A tryptophan on a strand of the target, a single-stranded DNA-binding protein, lies where two helices of a 64-residue minibinder meet its surface.

Target sequence: MNLCFISGNLGDDPRNSMTTNGQSVTRFSLASKKKYIDSNGETKEITNWHRIIAWNSLADDATLLSKGDYVEVKGAESTHSYEKDGEKKYITEIVAASITVPLGYFRNKQER

Starting binder sequence: SSMLSEDNERRVRTYALVYGVDEEVLTRALEEYLRRNGGKVTPDEAEEVLYIAARAAAEAERAS

Here is the predicted structure of the unmutated complex.
Amino acid sequence: MNLCFISGNLGDDPRNSMTTNGQSVTRFSLASKKKYIDSNGETKEITNWHRIIAWNSLADDATLLSKGDYVEVKGAESTHSYEKDGEKKYITEIVAASITVPLGYFRNKQER
Amino acid sequence: SSMLSEDNERRVRTYALVYGVDEEVLTRALEEYLRRNGGKVTPDEAEEVLYIAARAAAEAERAS
Repeated sequence: MNLCFISGNLGDDPRNSMTTNGQSVTRFSLASKKKYIDSNGETKEITNWHRIIAWNSLADDATLLSKGDYVEVKGAESTHSYEKDGEKKYITEIVAASITVPLGYFRNKQER
Repeated sequence: SSMLSEDNERRVRTYALVYGVDEEVLTRALEEYLRRNGGKVTPDEAEEVLYIAARAAAEAERAS
């Protein structure tokens, strides 16, 4: 089971397109940052990038987002492989079931 | 056995989970697409086929 909850900030404005079969699809990236303390006692930060795919009505809603917006995404991972220089590489995308903007963040954005 | 690559089997599970539909329904839809397209499908084509099938299956369940 590949359920995931991902939160973070959009890396760029969402990219929306219409497929030849008339389906709306939107893709965007999220940066999730995690801080941890390494073996030397120093605070380190790692940024995990997530590729999000949203379909149809959710895709249209996602076009309301902009670079830097904070969202929470519930969905499932879709990983596929490809070869580069004789090595198998993987790319992971998240198919979104829902996209949520916390009310507090939404209120602050409106004041800008 | 299956016409589906490992990647496409994972996609079936992903879309079935996201939309709450039977994996077998999505498997059949993608296999039908492959038959019509000479056994070939790109990742983008597979995702769209699975989305359309999942939406149709979910709507059929709501209508019944």

That tryptophan, W55, touches binder Y15 from helix 1 and binder E48 and Y51 from helix 3. Helix 1 also follows the target strand from A76 to S81 and covers target V95, while D44 and E47 on helix 3 form salt bridges with target R27. All structures and binding changes here come from a computational model, and none is measured.

## Trial 1

Changing R to H at position 10 and R to P at position 11 is predicted to be inconsequential for binding. In helix 1, H10 keeps the arginine's hydrogen bond to the backbone of target T79 and adds contact with S78, while P11 still rests against target H80. Binder P43 and E47 gain contact with H80, but binder D7 loses it, along with a bond to the backbone of target S81. Gains and losses may cancel, and the starting design stays.

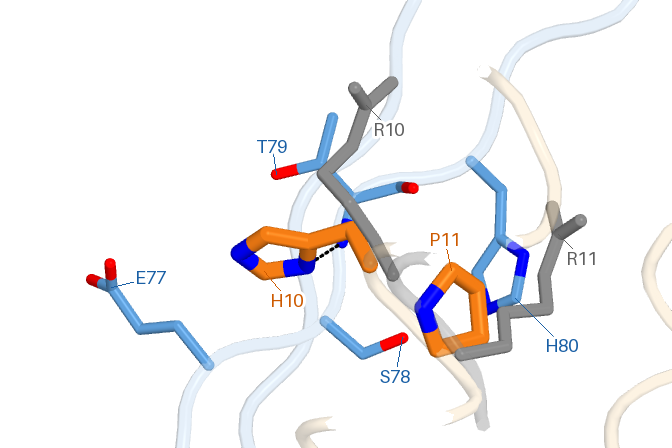
R to H at position 10 and R to P at position 11, with old side chains gray, new ones orange, and target S78, T79 and H80 blue. In every panel, a dashed line is a polar contact in that particular model; a bond that most other predictions lack is treated as absent in the text.

## Trial 2

With E to D at position 47 and R to Q at position 55, predicted binding is enhanced. The shorter D47 on helix 3 keeps the salt bridge to target R27 and now touches W55, though it remains near the like charge of target E93. Binder position 55 makes no lasting contact before or after, so D47 is the likelier cause, but the two are not tested apart. Both mutations carry forward.

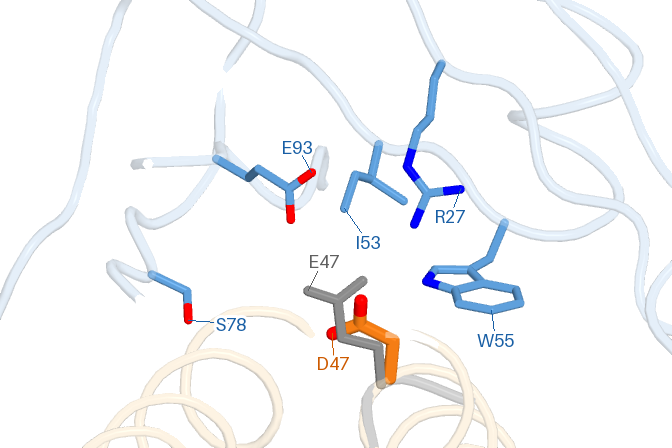
E to D at position 47, with target R27, W55 and E93.

## Trial 3

With R to E at position 10, R to F at 11, Y to N at 19 and E to R at 48, computed affinity falls steeply. The model cannot place this variant reliably, so its contacts are unknown. Binder E48 had hydrogen-bonded to target T19 and N21, and a longer, positive side chain may not suit that spot. The arginines' bonds to target T79 and H80 are also at risk.

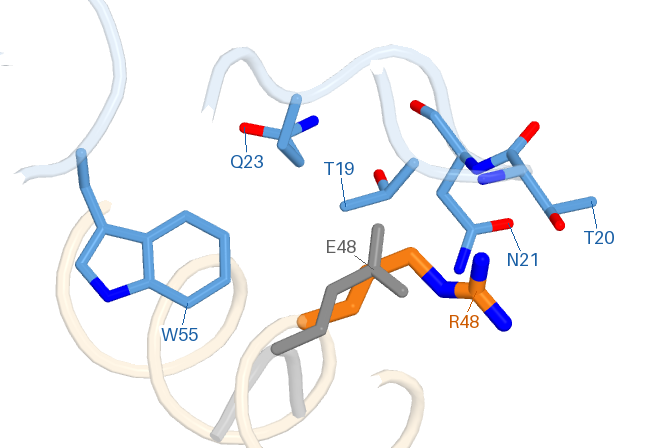
E to R at position 48, overlaid on the earlier pose beside target T19, N21 and W55.

## Trial 4

Changing D to W at position 7, R to Y at 11, D to Y at 47 and Y to L at 51 is predicted to be very harmful. No dependable bound structure emerges. Bulky rings replace the small acids that bonded to target S81 and R27, and leucine lacks the flat face that binder Y51 laid against W55. Any of these could contribute.

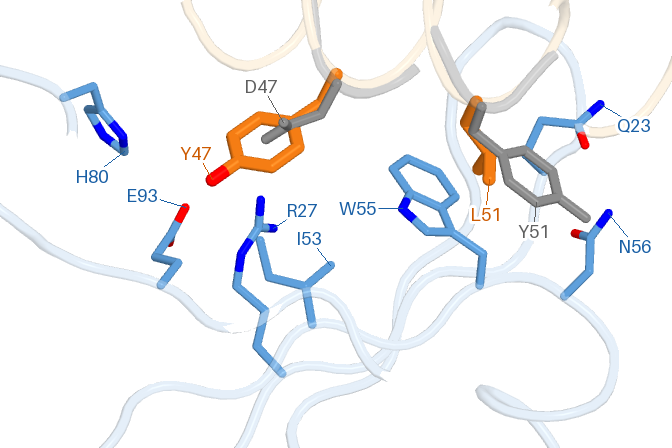
D to Y at position 47 and Y to L at position 51, overlaid on the earlier pose near target R27, W55 and N56.

## Trial 5

With D to R at position 7, R to S at 10, E to L at 48 and Y to H at 51, modelled binding is greatly reduced. The binder's placement becomes uncertain. Leucine cannot make the hydrogen bonds that binder E48 made to target T19 and N21, and histidine offers W55 a smaller ring. The helix 1 mutations may also loosen the hold on target T79 and S81.

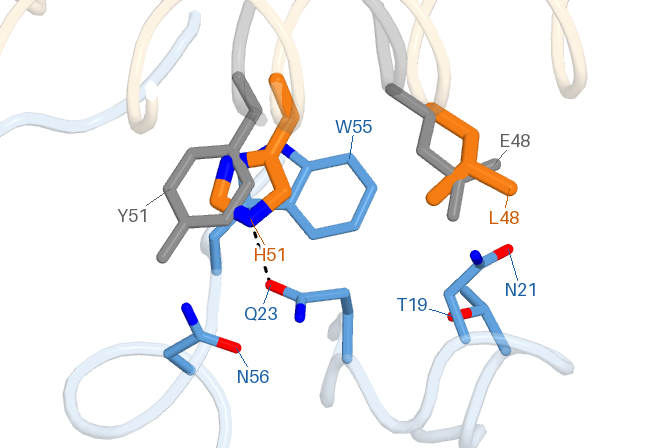
E to L at position 48 and Y to H at position 51, with target T19, N21, W55 and N56.

## Trial 6

With E to A at position 48 and Y to K at position 51, predicted affinity drops sharply. The original residues sit a turn apart on helix 3, both touching target Q23 and W55. The variant has no trustworthy docked structure, which suggests that at least one of the pair anchors the binder there.

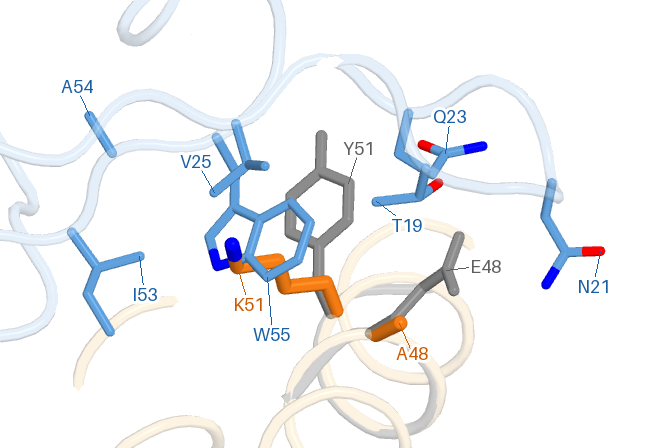
E to A at position 48 and Y to K at position 51, overlaid on the earlier pose by target N21, Q23 and W55.

## Trial 7

Changing D to E at position 7, L to A at 17, Y to R at 19 and Y to W at 51 is strongly detrimental to computed binding. The new contacts cannot be read with confidence. Alanine has less reach than binder L17, which touched the target's first three residues and A76. Tryptophan keeps position 51 aromatic but may be too broad beside target Q23, W55 and N56.

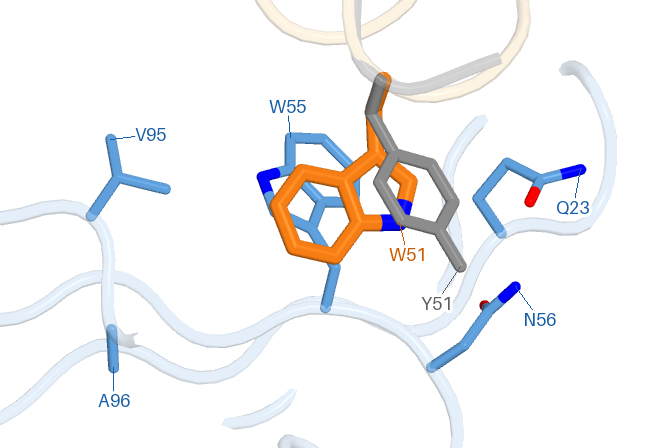
Y to W at position 51, overlaid on the earlier pose with target Q23, W55 and N56.

## Trial 8

With L to F at position 17, P to Y at 43, D to F at 44 and E to K at 48, binding is expected to be much weaker. The model finds no convincing arrangement. Helix 3 loses two acids, including one paired with target R27, and gains a lysine. Less favorable charge and crowding by the new rings are both plausible causes.

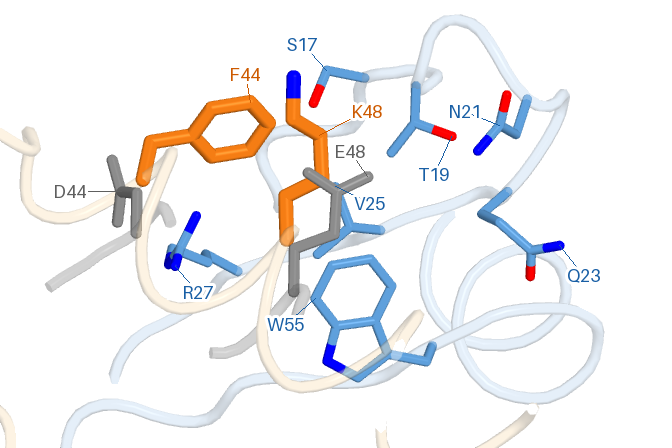
E to K at position 48 and D to F at position 44, with target T19, N21, R27 and W55.

## Trial 9

With D to P at position 44 and Y to F at position 51, predicted affinity stays about where it was. Binder P44 gives up the salt bridge to target R27. Binder F51 still lies against target Q23, W55 and N56 but lacks the hydroxyl that bonded to N56, which now bonds to binder Q55. The ring seems to matter more than its hydroxyl, although the new bond may compensate. The trial 2 design remains the best design so far.

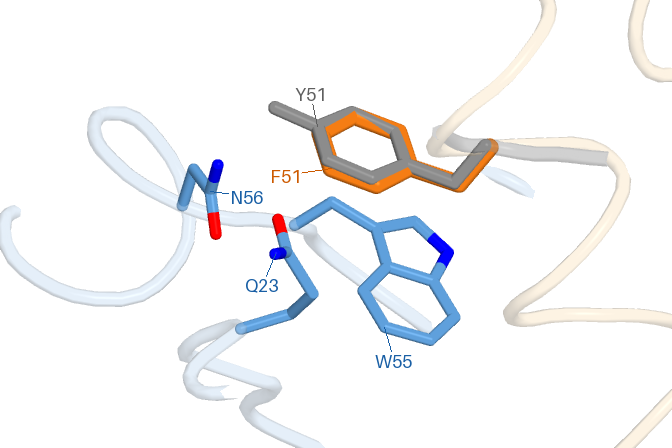
Y to F at position 51, with target Q23, W55 and N56.

## Trial 10

Changing R to V at position 11, Y to L at 15, V to K at 18 and E to I at 48 badly harms modelled binding. No reliable complex is predicted. Leucine cannot reproduce the hydrogen bond from binder Y15 to target W55, and lysine brings a charge where binder V18 met the nonpolar target residues A76, V95 and A97. The simultaneous loss of binder R11 and E48 leaves the cause unresolved.

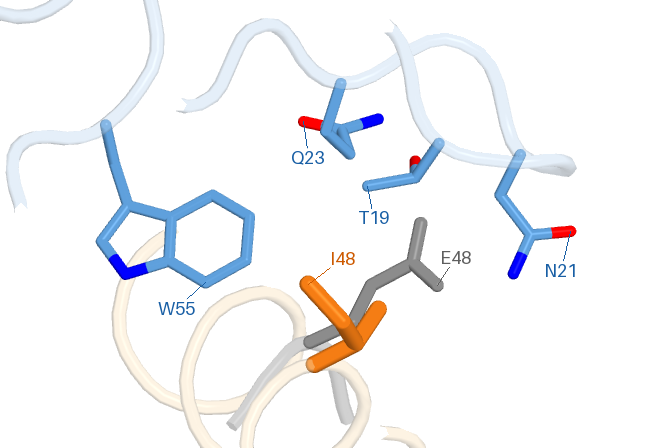
E to I at position 48, overlaid on the earlier pose near target T19, N21 and W55.

## Trial 11

With R to H at position 10, R to P at 11, D to S at 47 and I to Y at 52, predicted binding is enhanced. Binder S47 trades contacts with target R27 and W55 for a hydrogen bond to H80, and removes a negative charge near target E93. Binder Y52 touches target N21, where isoleucine touched Q23. On helix 1, H10 and P11 lie along target E77 to H80, and D7 gains a salt bridge to target K88.

The same helix 1 pair makes little difference in trial 1, so the gain may come from S47, Y52 or the combination. All four mutations carry forward.

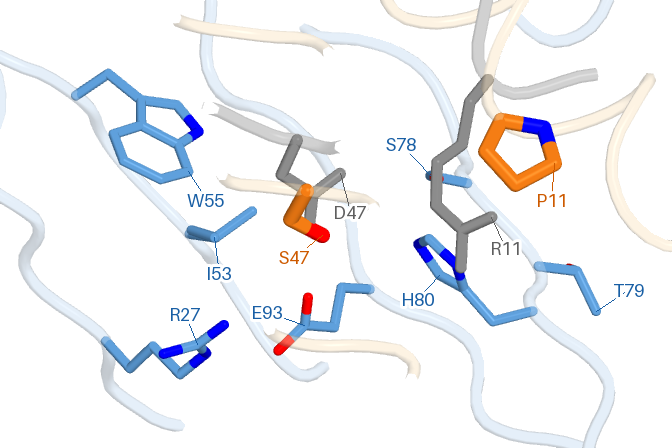
D to S at position 47 and R to P at position 11, with target R27, T79, H80 and E93.

## Trial 12

With D to T at position 7 and P to N at position 43, computed affinity falls a long way. The binding geometry is no longer well defined. Neutral threonine cannot keep the salt bridge to target K88, and polar asparagine may poorly replace the proline ring nestled against target H80, Y82 and I91. Either loss could be responsible.

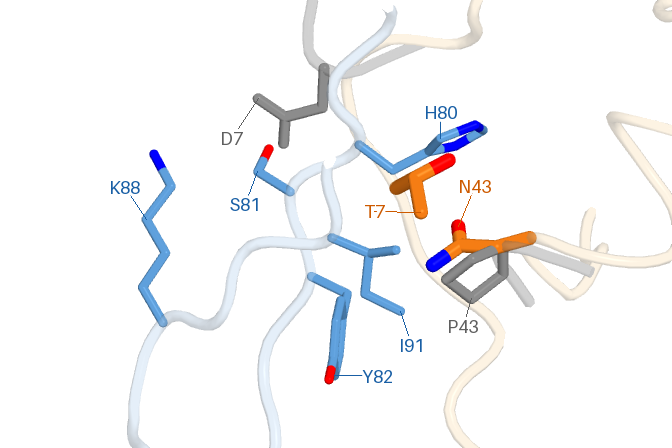
P to N at position 43 and D to T at position 7, with target H80, Y82, K88 and I91.

## Trial 13

Changing S to P at position 2, N to D at 8, R to E at 62 and A to S at 63 is predicted to be beneficial. These residues sit in the binder's opening loop, helix 1 and the end of helix 3, and none touches the target consistently before or after. Binder L17 loses its contact with target L3. The contacts do not explain the gain, though overall charge or helix stability might. All four mutations join the best design so far.

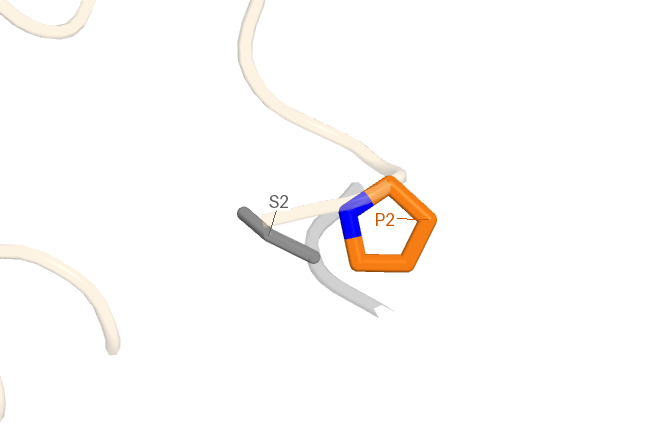
S to P at position 2, with no target residue close enough to draw.

## Trial 14

With Y to F at position 19 and Y to A at position 51, modelled binding is severely reduced. The variant cannot be positioned with any certainty. Phenylalanine preserves the ring with which binder Y19 touched target V95, whereas alanine removes the ring lying against target Q23, W55 and N56. That makes position 51 the likelier cause, without isolating it.

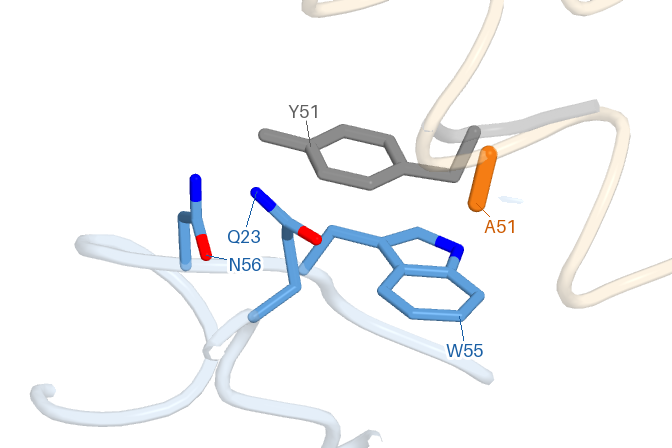
Y to A at position 51, overlaid on the earlier pose beside target Q23, W55 and N56.

## Trial 15

With H to T at position 10, Y to L at 19, P to S at 43 and A to L at 46, predicted affinity plunges. No clear binding mode remains. The binder loses rings that touched target S78 and T79, V95, and the patch around Y82. Leucine may also crowd target H80, which binder A46 only grazed.

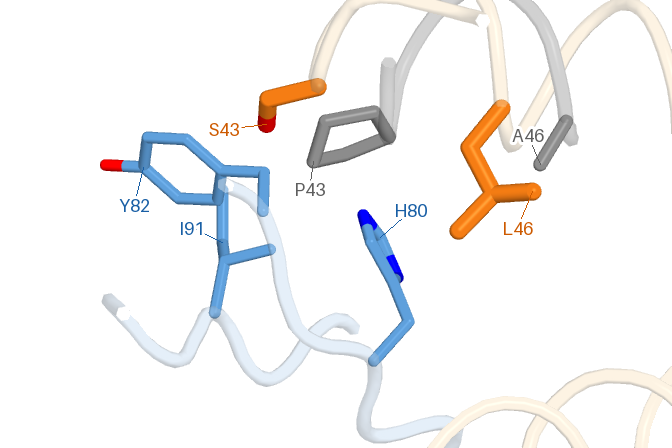
P to S at position 43 and A to L at position 46, with target H80, Y82 and I91.

## Trial 16

Changing P to A at position 11, T to I at 14, L to S at 17 and Y to W at 51 is very damaging to computed binding. Only the old contacts offer clues, since the new complex is uncertain. Binder T14 had fitted against target A76, S78 and V95 while bonding to the backbone of E77, and isoleucine is larger and has no hydroxyl. Tryptophan at position 51 may again be too bulky.

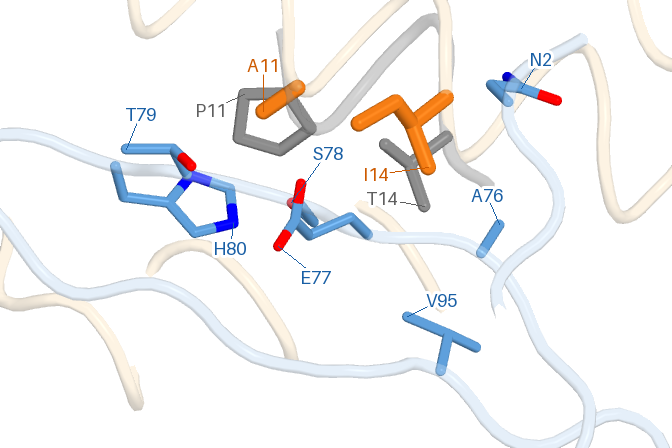
T to I at position 14 and P to A at position 11, with target E77, S78, H80 and V95.

## Trial 17

With D to G at position 7, P to Q at 11, Y to F at 19 and Y to D at 51, binding is expected to be far weaker. The model again settles on no credible placement. Glycine has no side chain to reach target S81 or K88, and aspartate puts a charge where an aromatic ring covered W55. Both are plausible contributors.

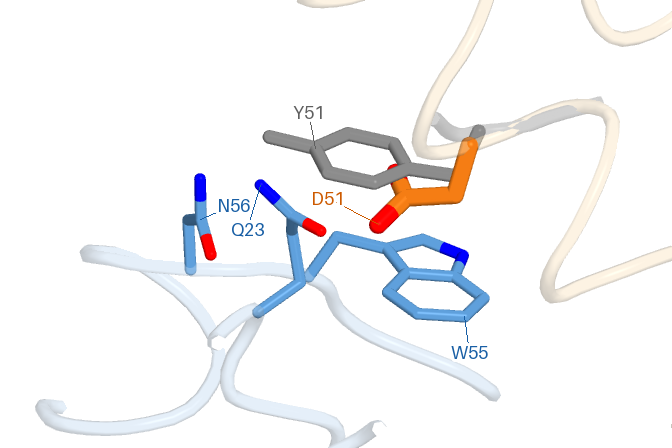
Y to D at position 51, overlaid on the earlier pose with target Q23, W55 and N56.

## The final design

The best design overall comes from trial 13 and accumulates the mutations of trials 2, 11 and 13, with serine superseding aspartate at position 47. Its interface is modelled with confidence, and its predicted binding is far better than that of the starting design.

Final binder sequence: SPMLSEDDEHPVRTYALVYGVDEEVLTRALEEYLRRNGGKVTPDEASEVLYYAAQAAAEAEESS

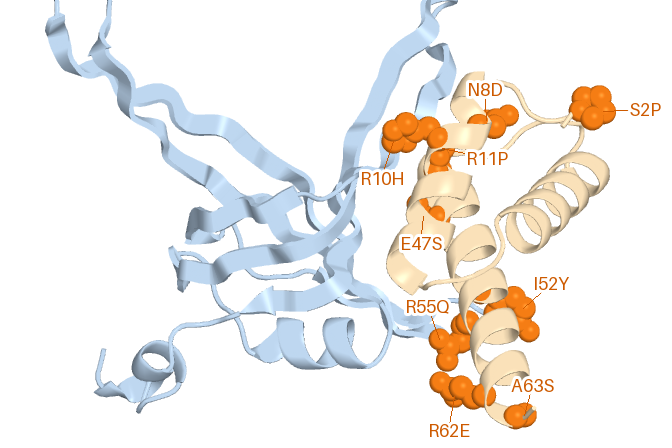
The final complex, with the target pale blue, the binder pale orange and side chains that differ from the start as orange spheres.

## What the target wants

The predictions favor a binder that surrounds target W55 with Y15, E48 and a six-membered aromatic ring at position 51, either tyrosine or phenylalanine. In the final model, binder E48 touches target T19 and W55 without its earlier hydrogen bonds, so its shape may matter as well as its charge. Nearby, binder Y52 covers target N21.

Along helix 1, they favor an acid at position 7 for target S81 and K88, hydrogen-bonding side chains at 10 and 14 for the strand backbone, and nonpolar surface at 18 and 19 for target V95. Around target H80, the preferred design has compact prolines at 11 and 43 and a small, neutral serine at 47. The salt bridge from binder D44 to target R27 appears dispensable.

Because mutations always come in groups, these assignments are inferences. With that limit, the predictions argue against replacing binder E48, putting small, aliphatic, charged or oversized residues at position 51, or giving up D7 and P43 together.